# A nanobody against the aromatic face of a cupin

A tryptophan sits on a β-strand of this cupin domain-containing protein, between a proline and a threonine. The site around it includes a second tryptophan, several phenylalanines and a scattering of charged side chains. A series of nanobody (VHH) variants was compared against this surface. Every structure and every change in binding was a computational prediction, and none was checked by experiment.

Target sequence: MHRIHIERAISAERQTELGIKRWPVWEKEVSTFPWTYDCSETCWLIEGEVIVTPNGGKPVTMYAGDLATFPAGMSCTWQITAPLRKHFQFG

Starting nanobody: QLQLVESGGGLVQAGGSLRLSCTASGSYEGIGWFRQGPGKEREFVAYIISSDGSTYYADSVKGRFTISRDNAKNTLYLQMNSLKSEDTAVYYCAAVGEVNGRYRAVWGKGTRVTVSS

Predicted structure:
Amino acid sequence: MHRIHIERAISAERQTELGIKRWPVWEKEVSTFPWTYDCSETCWLIEGEVIVTPNGGKPVTMYAGDLATFPAGMSCTWQITAPLRKHFQFG
Amino acid sequence: QLQLVESGGGLVQAGGSLRLSCTASGSYEGIGWFRQGPGKEREFVAYIISSDGSTYYADSVKGRFTISRDNAKNTLYLQMNSLKSEDTAVYYCAAVGEVNGRYRAVWGKGTRVTVSS
């Protein structure tokens, strides 16, 4: 079972607790592409907007300020609808 | 297809230096170093973004390790100075890139670094 876990618009205290500012950054222009998570990933969106649709699942839209955890083994489609930057950590 | 091969690991005394290399066989959005010490989870070490060359370091290595890239050789380096026993780990190169039409994290097999006291 592959579920994306999202915490919306997390607080500065939560960001500090997680150490997000020390995670590396990934960025991508408006585009659509498939993605496979061989290991879990947690990310925090710095800017932009994306719709992530797990194979066989419901789409999830994420905005700047959201924290998301993608489970290992999940394949999905990313539709970046506004230029995206995110902090990320592999699980 | 994007593949990563690390080299340069070995045995080194505390206070010494070592340079790791990672040769990529393809394009990537960003690339970096991760490590796994004995009995520990894999952790971030250093990362460089392809588009603007921005670099990121774990606090435990700042000031001691330097990540760099030779684009002509498609090779990533990690210069490790002032090595400590705590730096003992298998070091992995990892990049985000496209494999068989899908984006994913691609990992090398790792190179072992042992820091003796």
């Amino acid at each position: 079972m592959h579920r994306i876990h999202i915490e919306r618009a997390i607080s500065a205290e939560r960001q500090t607790e997680l150490g997000i500012k020390r995670w590396p950054v990934w960025e991508k222009e408006v585009s659509t592409f498939p993605w496979t998570y061989d290991c879990s990933e947690t990310c925090w969106l710095i800017e932009g907007e994306v719709i992530v649709t797990p194979n066989g699942g419901k789409p999830v839209t994420m905005y700047a300020g959201d924290l998301a955890t993608f489970p290992a083994g999940m394949s999905c489609t990313w539709q970046i609808t506004a230029p995206l930057r995110k902090h990320f950590q592999f699980g | 297809q994007l593949q990563l091969v690390e080299s340069g690991g070995g045995l080194v005394q505390a206070g010494g230096s070592l340079r790791l290399s990672c040769t990529a066989s393809g394009s990537y959005e960003g690339i970096g170093w991760f490590r796994q010490g004995p009995g520990k989870e894999r952790e971030f070490v250093a990362y460089i973004i392809s588009s603007d060359g921005s670099t990121y370091y774990a606090d435990s290595v700042k000031g001691r390790f330097t990540i760099s890239r030779d684009n002509a050789k498609n090779t990533l380096y990690l210069q490790m100075n002032s090595l400590k026993s705590e730096d003992t780990a298998v070091y992995y190169c990892a990049a985000v890139g496209e494999v068989n039409g899908r984006y994913r994290a691609v990992w090398g097999k790792g190179t072992r670094v042992t820091v003796s006291s």

Numbering runs sequentially along each chain and follows no antibody scheme. Substitutions were always in the binder, each made on the best variant so far, the working design.

## CDR3 and the target's aromatic residues

The first design combined V96F, R102M and R104K. V96 had touched target W26 and W35, while R104 lay against target T36 and paired with D38. R102 had rested on target P34 and hydrogen-bonded to T36 and the backbones of W35 and C76. The predicted effect was strongly positive, and this became the working design.

F96 kept both tryptophans and also reached target F88 and F90, M102 lay along target P34 to T36, and K104 preserved the arginine's contacts. The larger ring plausibly filled space among the aromatics, although its share was not isolated.

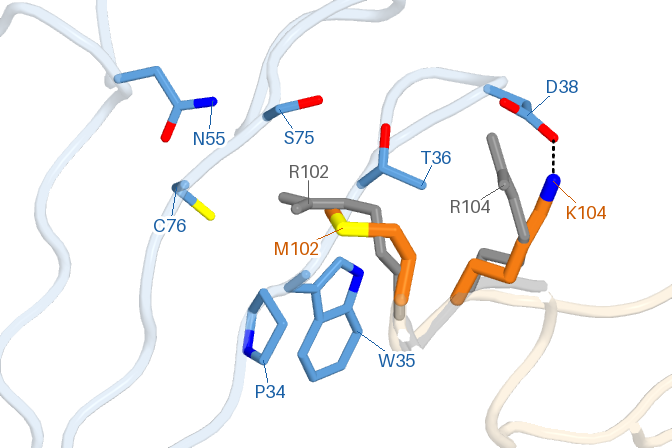
R102M and R104K near target P34, W35, T36 and D38, with old side chains gray, new ones orange and target residues blue. These views use one predicted model apiece and draw its polar contacts as dashes; the text counts only contacts that most of the models share.

E98F replaced a glutamate that had no steady partner on the target. It came out ahead in the prediction and was kept. The ring settled against target F33, probably burying nonpolar surface that a carboxylate could not use. Binder E29 stopped packing against target K28 but kept its salt bridge.

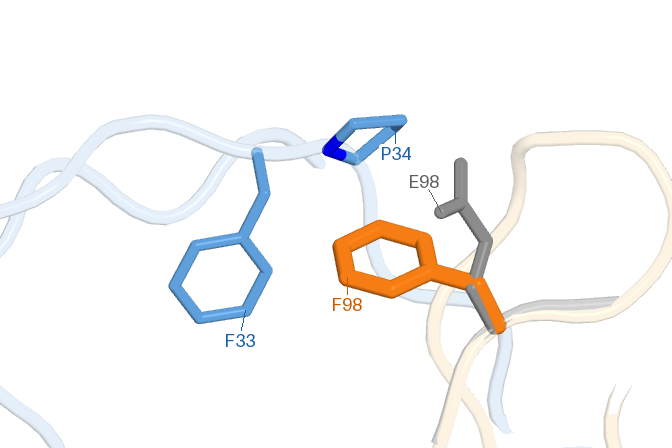
E98F beside target F33 and P34.

## The target's R22 to K28 stretch and neighboring strand

Next came E29Y, S51H and Y103R. E29 had paired with target K28, and S51 had hydrogen-bonded to target E27. Y103 had nestled among target W26, K28, F33 and W35, with a hydrogen bond to W26 and backbone bonds to P34 and T36. The predicted loss was large.

Y29 met target W26, H51 found no stable contact, and R103 held only target F33, W35 and the P34 backbone. The binder shifted, breaking the salt bridge from its D59 to target R22. Lost polar bonds and a charge among aromatic rings could both have contributed.

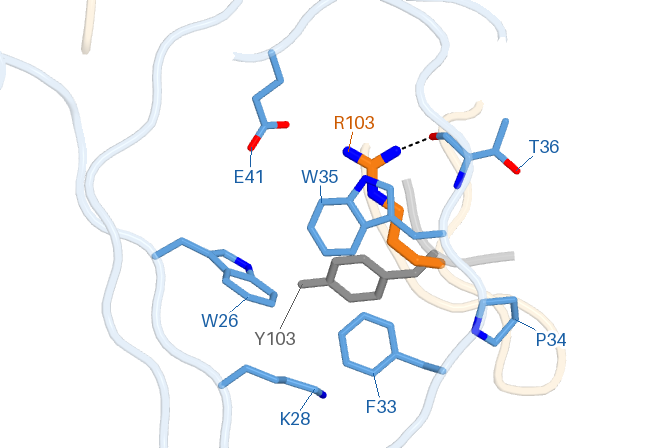
Y103R among target W26, K28, F33 and W35.

E29M, S51R and Y56R changed the same partners of target K28 and E27, plus a tyrosine resting on target P24 and V25. This design came out far behind in the prediction. It could not be placed reliably on the target, so no contacts explain the result.

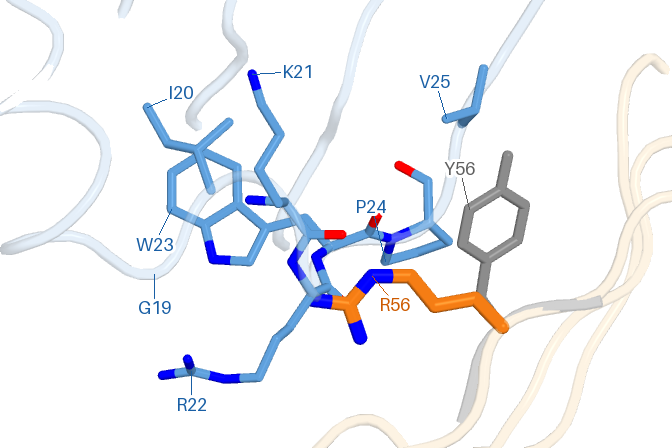
Y56R laid onto the earlier design's pose, near target R22, P24 and V25.

Another design carried E29D, D52S and M102R. E29 had bridged to target K28, D52 had lacked a steady contact, and M102 had covered target P34 to T36. The set was predicted to be beneficial and was carried forward.

D29 kept the bridge, S52 grazed target E27, and R102 touched target P34 and hydrogen-bonded to T36, though binder D59 lost its bridge to target R22. Removing a negative charge near target E27 may have helped, but the substitutions were not separated.

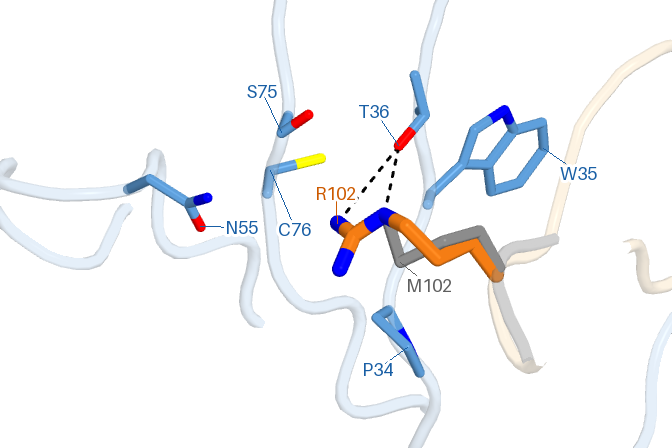
M102R beside target P34, W35 and T36.

## The CDR3 loop and the framework face

F98S, R102V and Y103G replaced the ring on target F33, the arginine at target P34 and T36, and the tyrosine against both target tryptophans. A large predicted loss followed. S98 made no lasting contact, V102 lay along target P34 to T36, and G103 retained only backbone bonds. Pairing with the strand apparently could not make up for the missing rings.

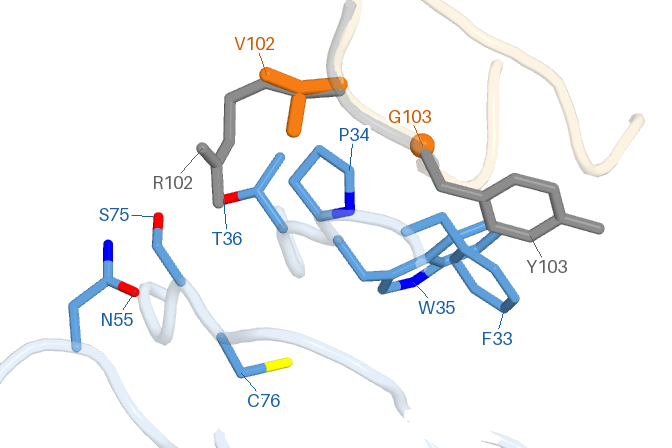
Y103G and R102V along target F33 to T36.

Y47W, S51K and R102Y were tried together. Y47 had touched target P24 and F88, S51 had bonded to target E27, and R102 had engaged target P34 and T36. The prediction was neutral, and the working design stayed.

W47 added a hydrogen bond to the target's V25 backbone. K51 merely brushed the target's E29, Y102 kept only target P34, and binder K104 came off target T36. Gains and losses may have cancelled.

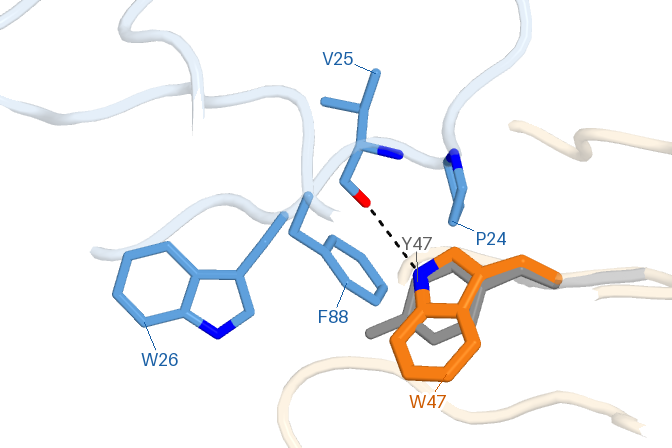
Y47W near target P24, V25 and F88.

A105P changed an alanine lying against target F90. The predicted effect was negative. Proline still touched F90, and binder R102 gained packing on target T36, so the contacts offer no explanation. Proline's constrained backbone and missing amide hydrogen may suit this end of the loop poorly.

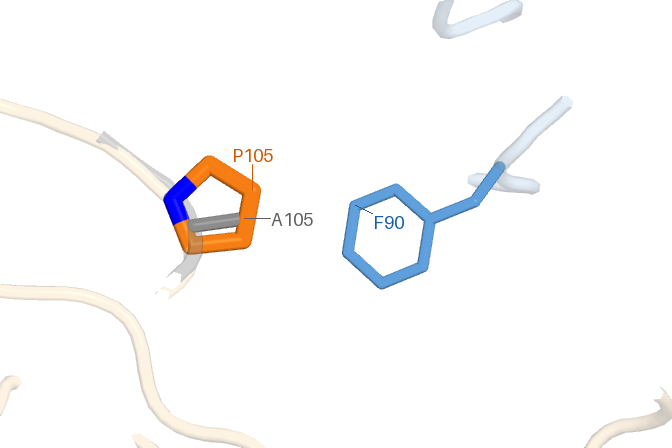
A105P beside target F90.

Y56V, F96V and R102H followed. Y56 had covered target P24 and V25, F96 had spanned target W26, W35, F88 and F90, and R102 had met target P34 and T36. The combination was predicted to be strongly deleterious.

H102 still bonded to target T36, but V56 lost its contacts and V96 fell short of target F88 and F90. Binder F98 also left target F33, and Y103 left target W26, suggesting that the ring at 96 helps position its neighbors.

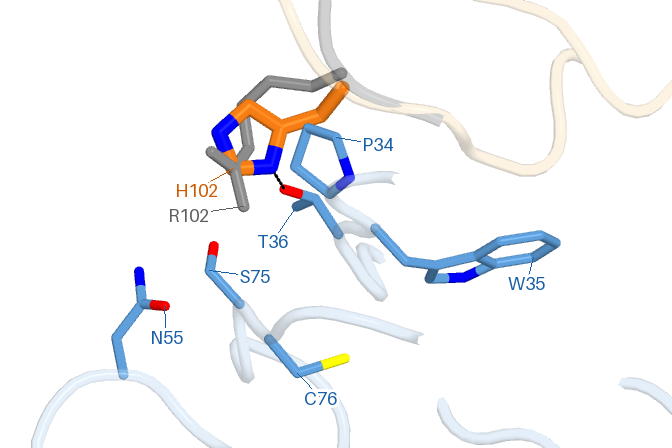
R102H near target P34, W35 and T36.

D29V, F96I and Y103W altered the partner of target K28 and the two rings that shared target W26 and W35. The design fell far behind in the prediction. V29 only skimmed target W26, and both I96 and W103 lost it. The salt bridge disappeared, as did binder contacts from I49 and S51 to target E27 and from F98 to target F33. Shape seemed to matter here beyond hydrophobicity.

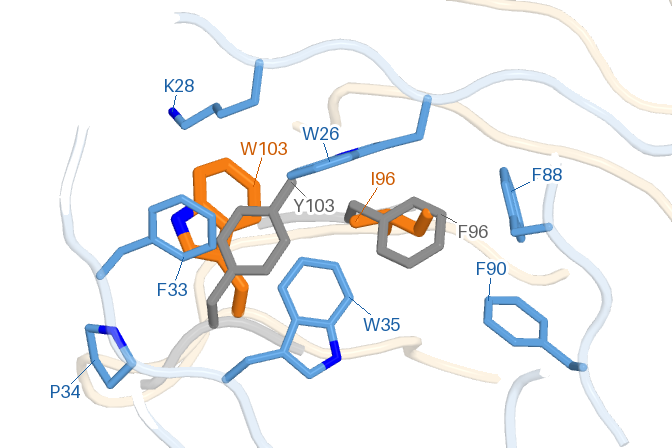
Y103W and F96I among target W26, F33, W35, F88 and F90.

## Around CDR2 and the target's V25 backbone

In the design with Y47I, I49N and S52H, the original tyrosine had touched target P24 and F88, the isoleucine target V25 and E27, and the serine, faintly, E27. The result was a predicted loss.

I47 and H52 kept similar contacts, and N49 hydrogen-bonded to the target backbone at V25 and E27, while binder Y56 left target P24. The new bonds perhaps failed to repay the cost of burying an amide and giving up a ring.

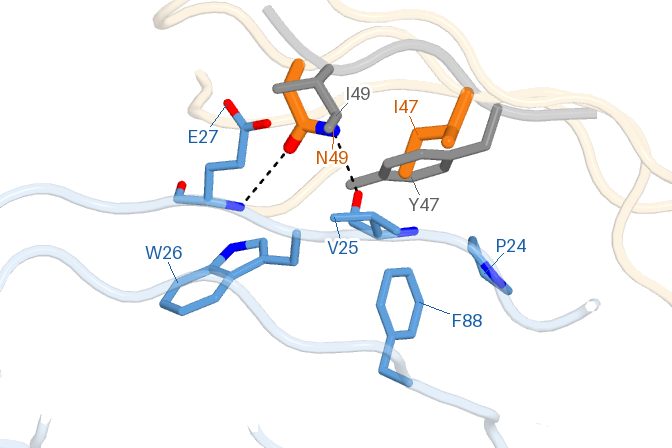
Y47I and I49N near target P24 to E27 and F88.

I49T, Y103G and K104R changed that isoleucine again, along with the tyrosine against the target's tryptophans and the lysine at target T36 and D38. This came out behind in the prediction. T49 bonded to the target's V25 backbone, R104 kept the lysine's contacts, and binder D29 and S52 gained hydrogen bonds to target W26 and E27, respectively. G103 held only its backbone bonds, making the missing ring the likeliest cost.

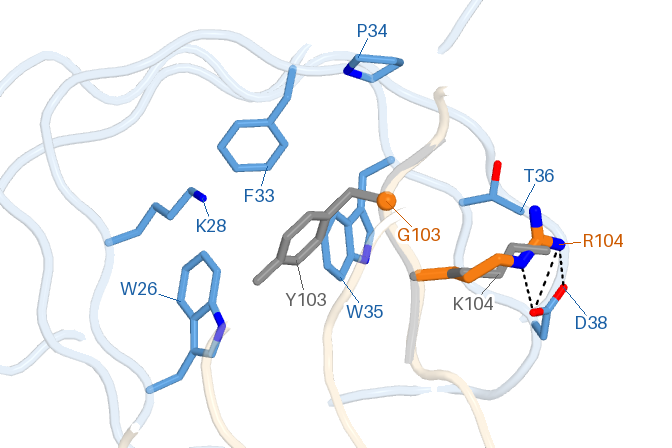
Y103G and K104R near target W26, W35, T36 and D38.

## Along the target's F33 to T36 strand

Y103F removed just the hydroxyl from the tyrosine that hydrogen-bonded to target W26 and touched K28, F33 and W35. It was predicted to be deleterious. Phenylalanine preserved the aromatic packing and backbone pairing but lost the W26 bond and the K28 contact, which suggests that the hydroxyl itself was useful.

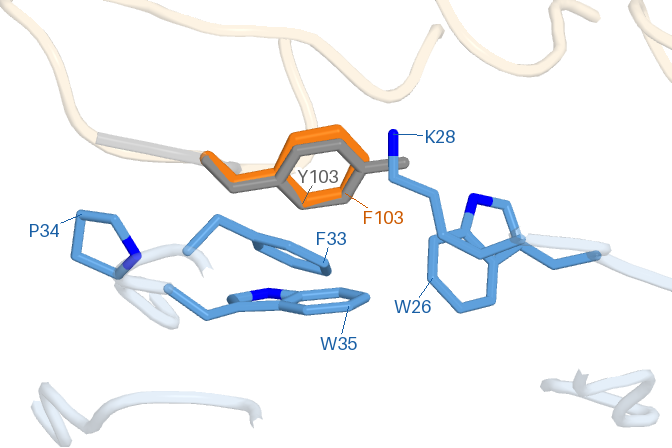
Y103F among target W26, K28, F33 and W35.

The same Y103F was then joined by Y47R and R102H, where Y47 had rested on target P24 and F88 and R102 had engaged target P34 and T36. The predicted effect was strongly negative. No trustworthy arrangement of the complex emerged, leaving the structural cause open.

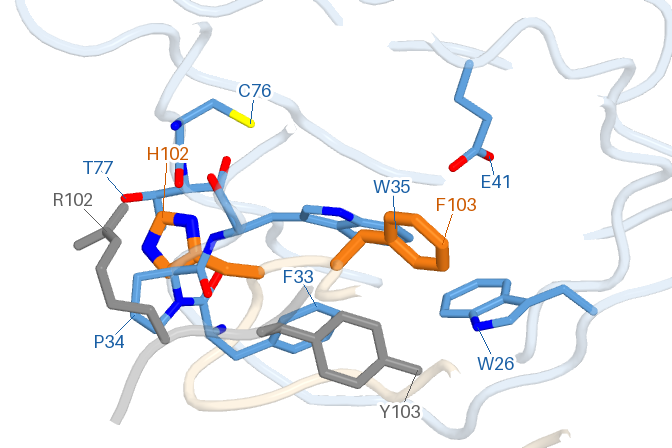
Y103F and R102H laid onto the earlier design's pose, near target W26, F33, P34 and W35.

G101D replaced a glycine at the very edge of contact with target P34. Predicted binding was essentially unchanged, and the substitution was not kept. Aspartate made the same glancing contact, presumably leaving its charge in solvent.

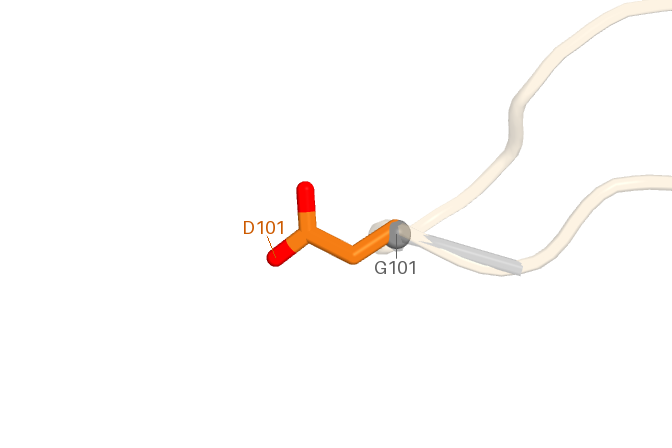
G101D, with no target residue close enough to be drawn.

F98D, R102P and A105P changed the binder's contacts with target F33, with P34 and T36, and with F90, respectively. The prediction showed a large loss, and the binder's placement was too uncertain to interpret. Two prolines might have distorted CDR3, and A105P had already been unfavorable alone.

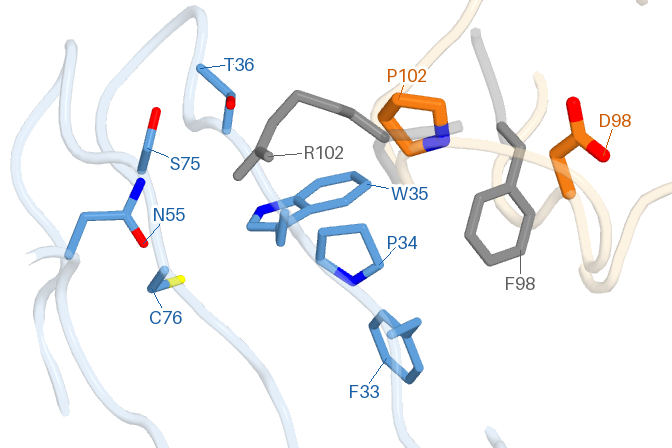
R102P and F98D laid onto the earlier design's pose, near target F33 to T36.

Y103G by itself removed the side chain lying among target W26, K28, F33 and W35. It was predicted to be strongly deleterious. The backbone bonds survived, but the ring's contacts vanished and binder K104 slipped off target T36. The loss exceeded that of Y103F, pointing to a substantial role for the ring. The milder result alongside I49T and K104R may reflect that design's extra hydrogen bonds.

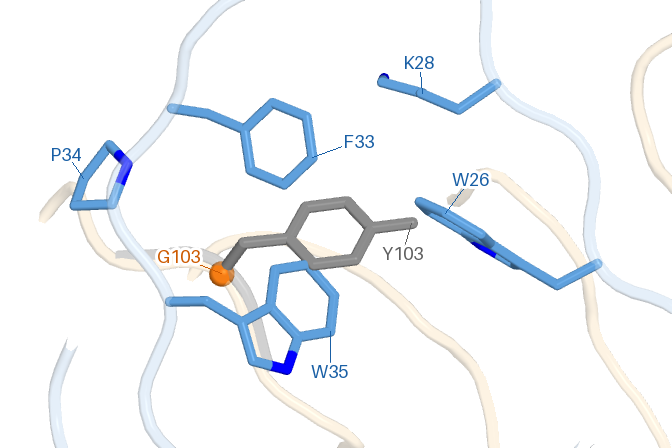
Y103G beside target W26, K28, F33 and W35.

F96I, F98Q and R102I replaced the ring spanning the target's aromatic cluster, the ring on target F33, and the arginine bonded to target T36. The design came out far behind in the prediction.

I96 reached the same residues as phenylalanine, Q98 had no steady partner, and I102 touched target P34 and W35 without the T36 bond. Binder Y103 switched its hydrogen bond from target W26 to K28, and K104 left target T36. The cost was plausibly spread over several positions.

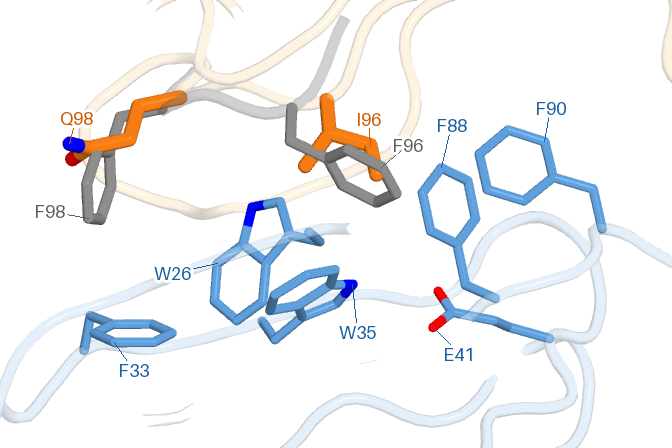
F96I and F98Q among target W26, F33, W35, F88 and F90.

## The whole interface

The best design overall was the fifth, which differed from the start by E29D, D52S, V96F, E98F and R104K, with position 102 back at arginine. It came out far ahead of the start in the prediction, and its interface was modelled with confidence.

Final nanobody: QLQLVESGGGLVQAGGSLRLSCTASGSYDGIGWFRQGPGKEREFVAYIISSSGSTYYADSVKGRFTISRDNAKNTLYLQMNSLKSEDTAVYYCAAFGFVNGRYKAVWGKGTRVTVSS

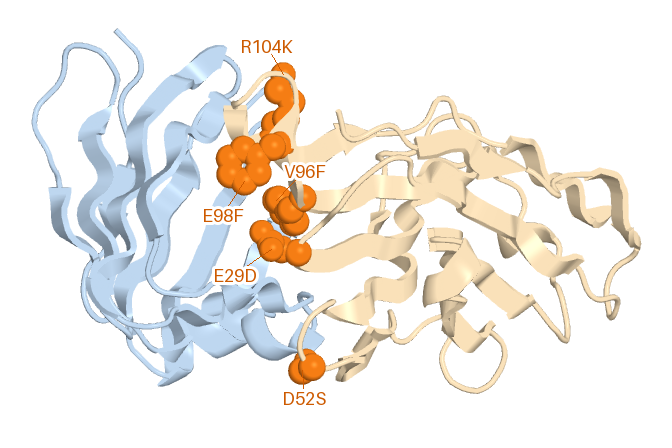
The final complex, with the target pale blue, the binder pale orange and side chains that differ from the start as orange spheres.

The predictions favored a binder that met this target's aromatic residues with rings of its own: F96 across target W26, W35, F88 and F90, F98 on target F33, and Y103 hydrogen-bonded to target W26 while its backbone paired with P34 and T36. Single substitutions supported 98 and 103, whereas the case for 96 rested on combinations.

Around that core, the favored binder had an acid at 29 for target K28, a base at 104 for target D38, small neutral residues at 51 and 52 near target E27, and nonpolar packing from Y47, I49 and Y56 over target P24 and V25. Binder position 101 tolerated aspartate, and the preference at 102 was never isolated. The predictions argued against trimming Y103 or placing proline at 105 and, less directly, against shrinking the rings at 96 and 98 or exchanging interface tyrosines for arginine.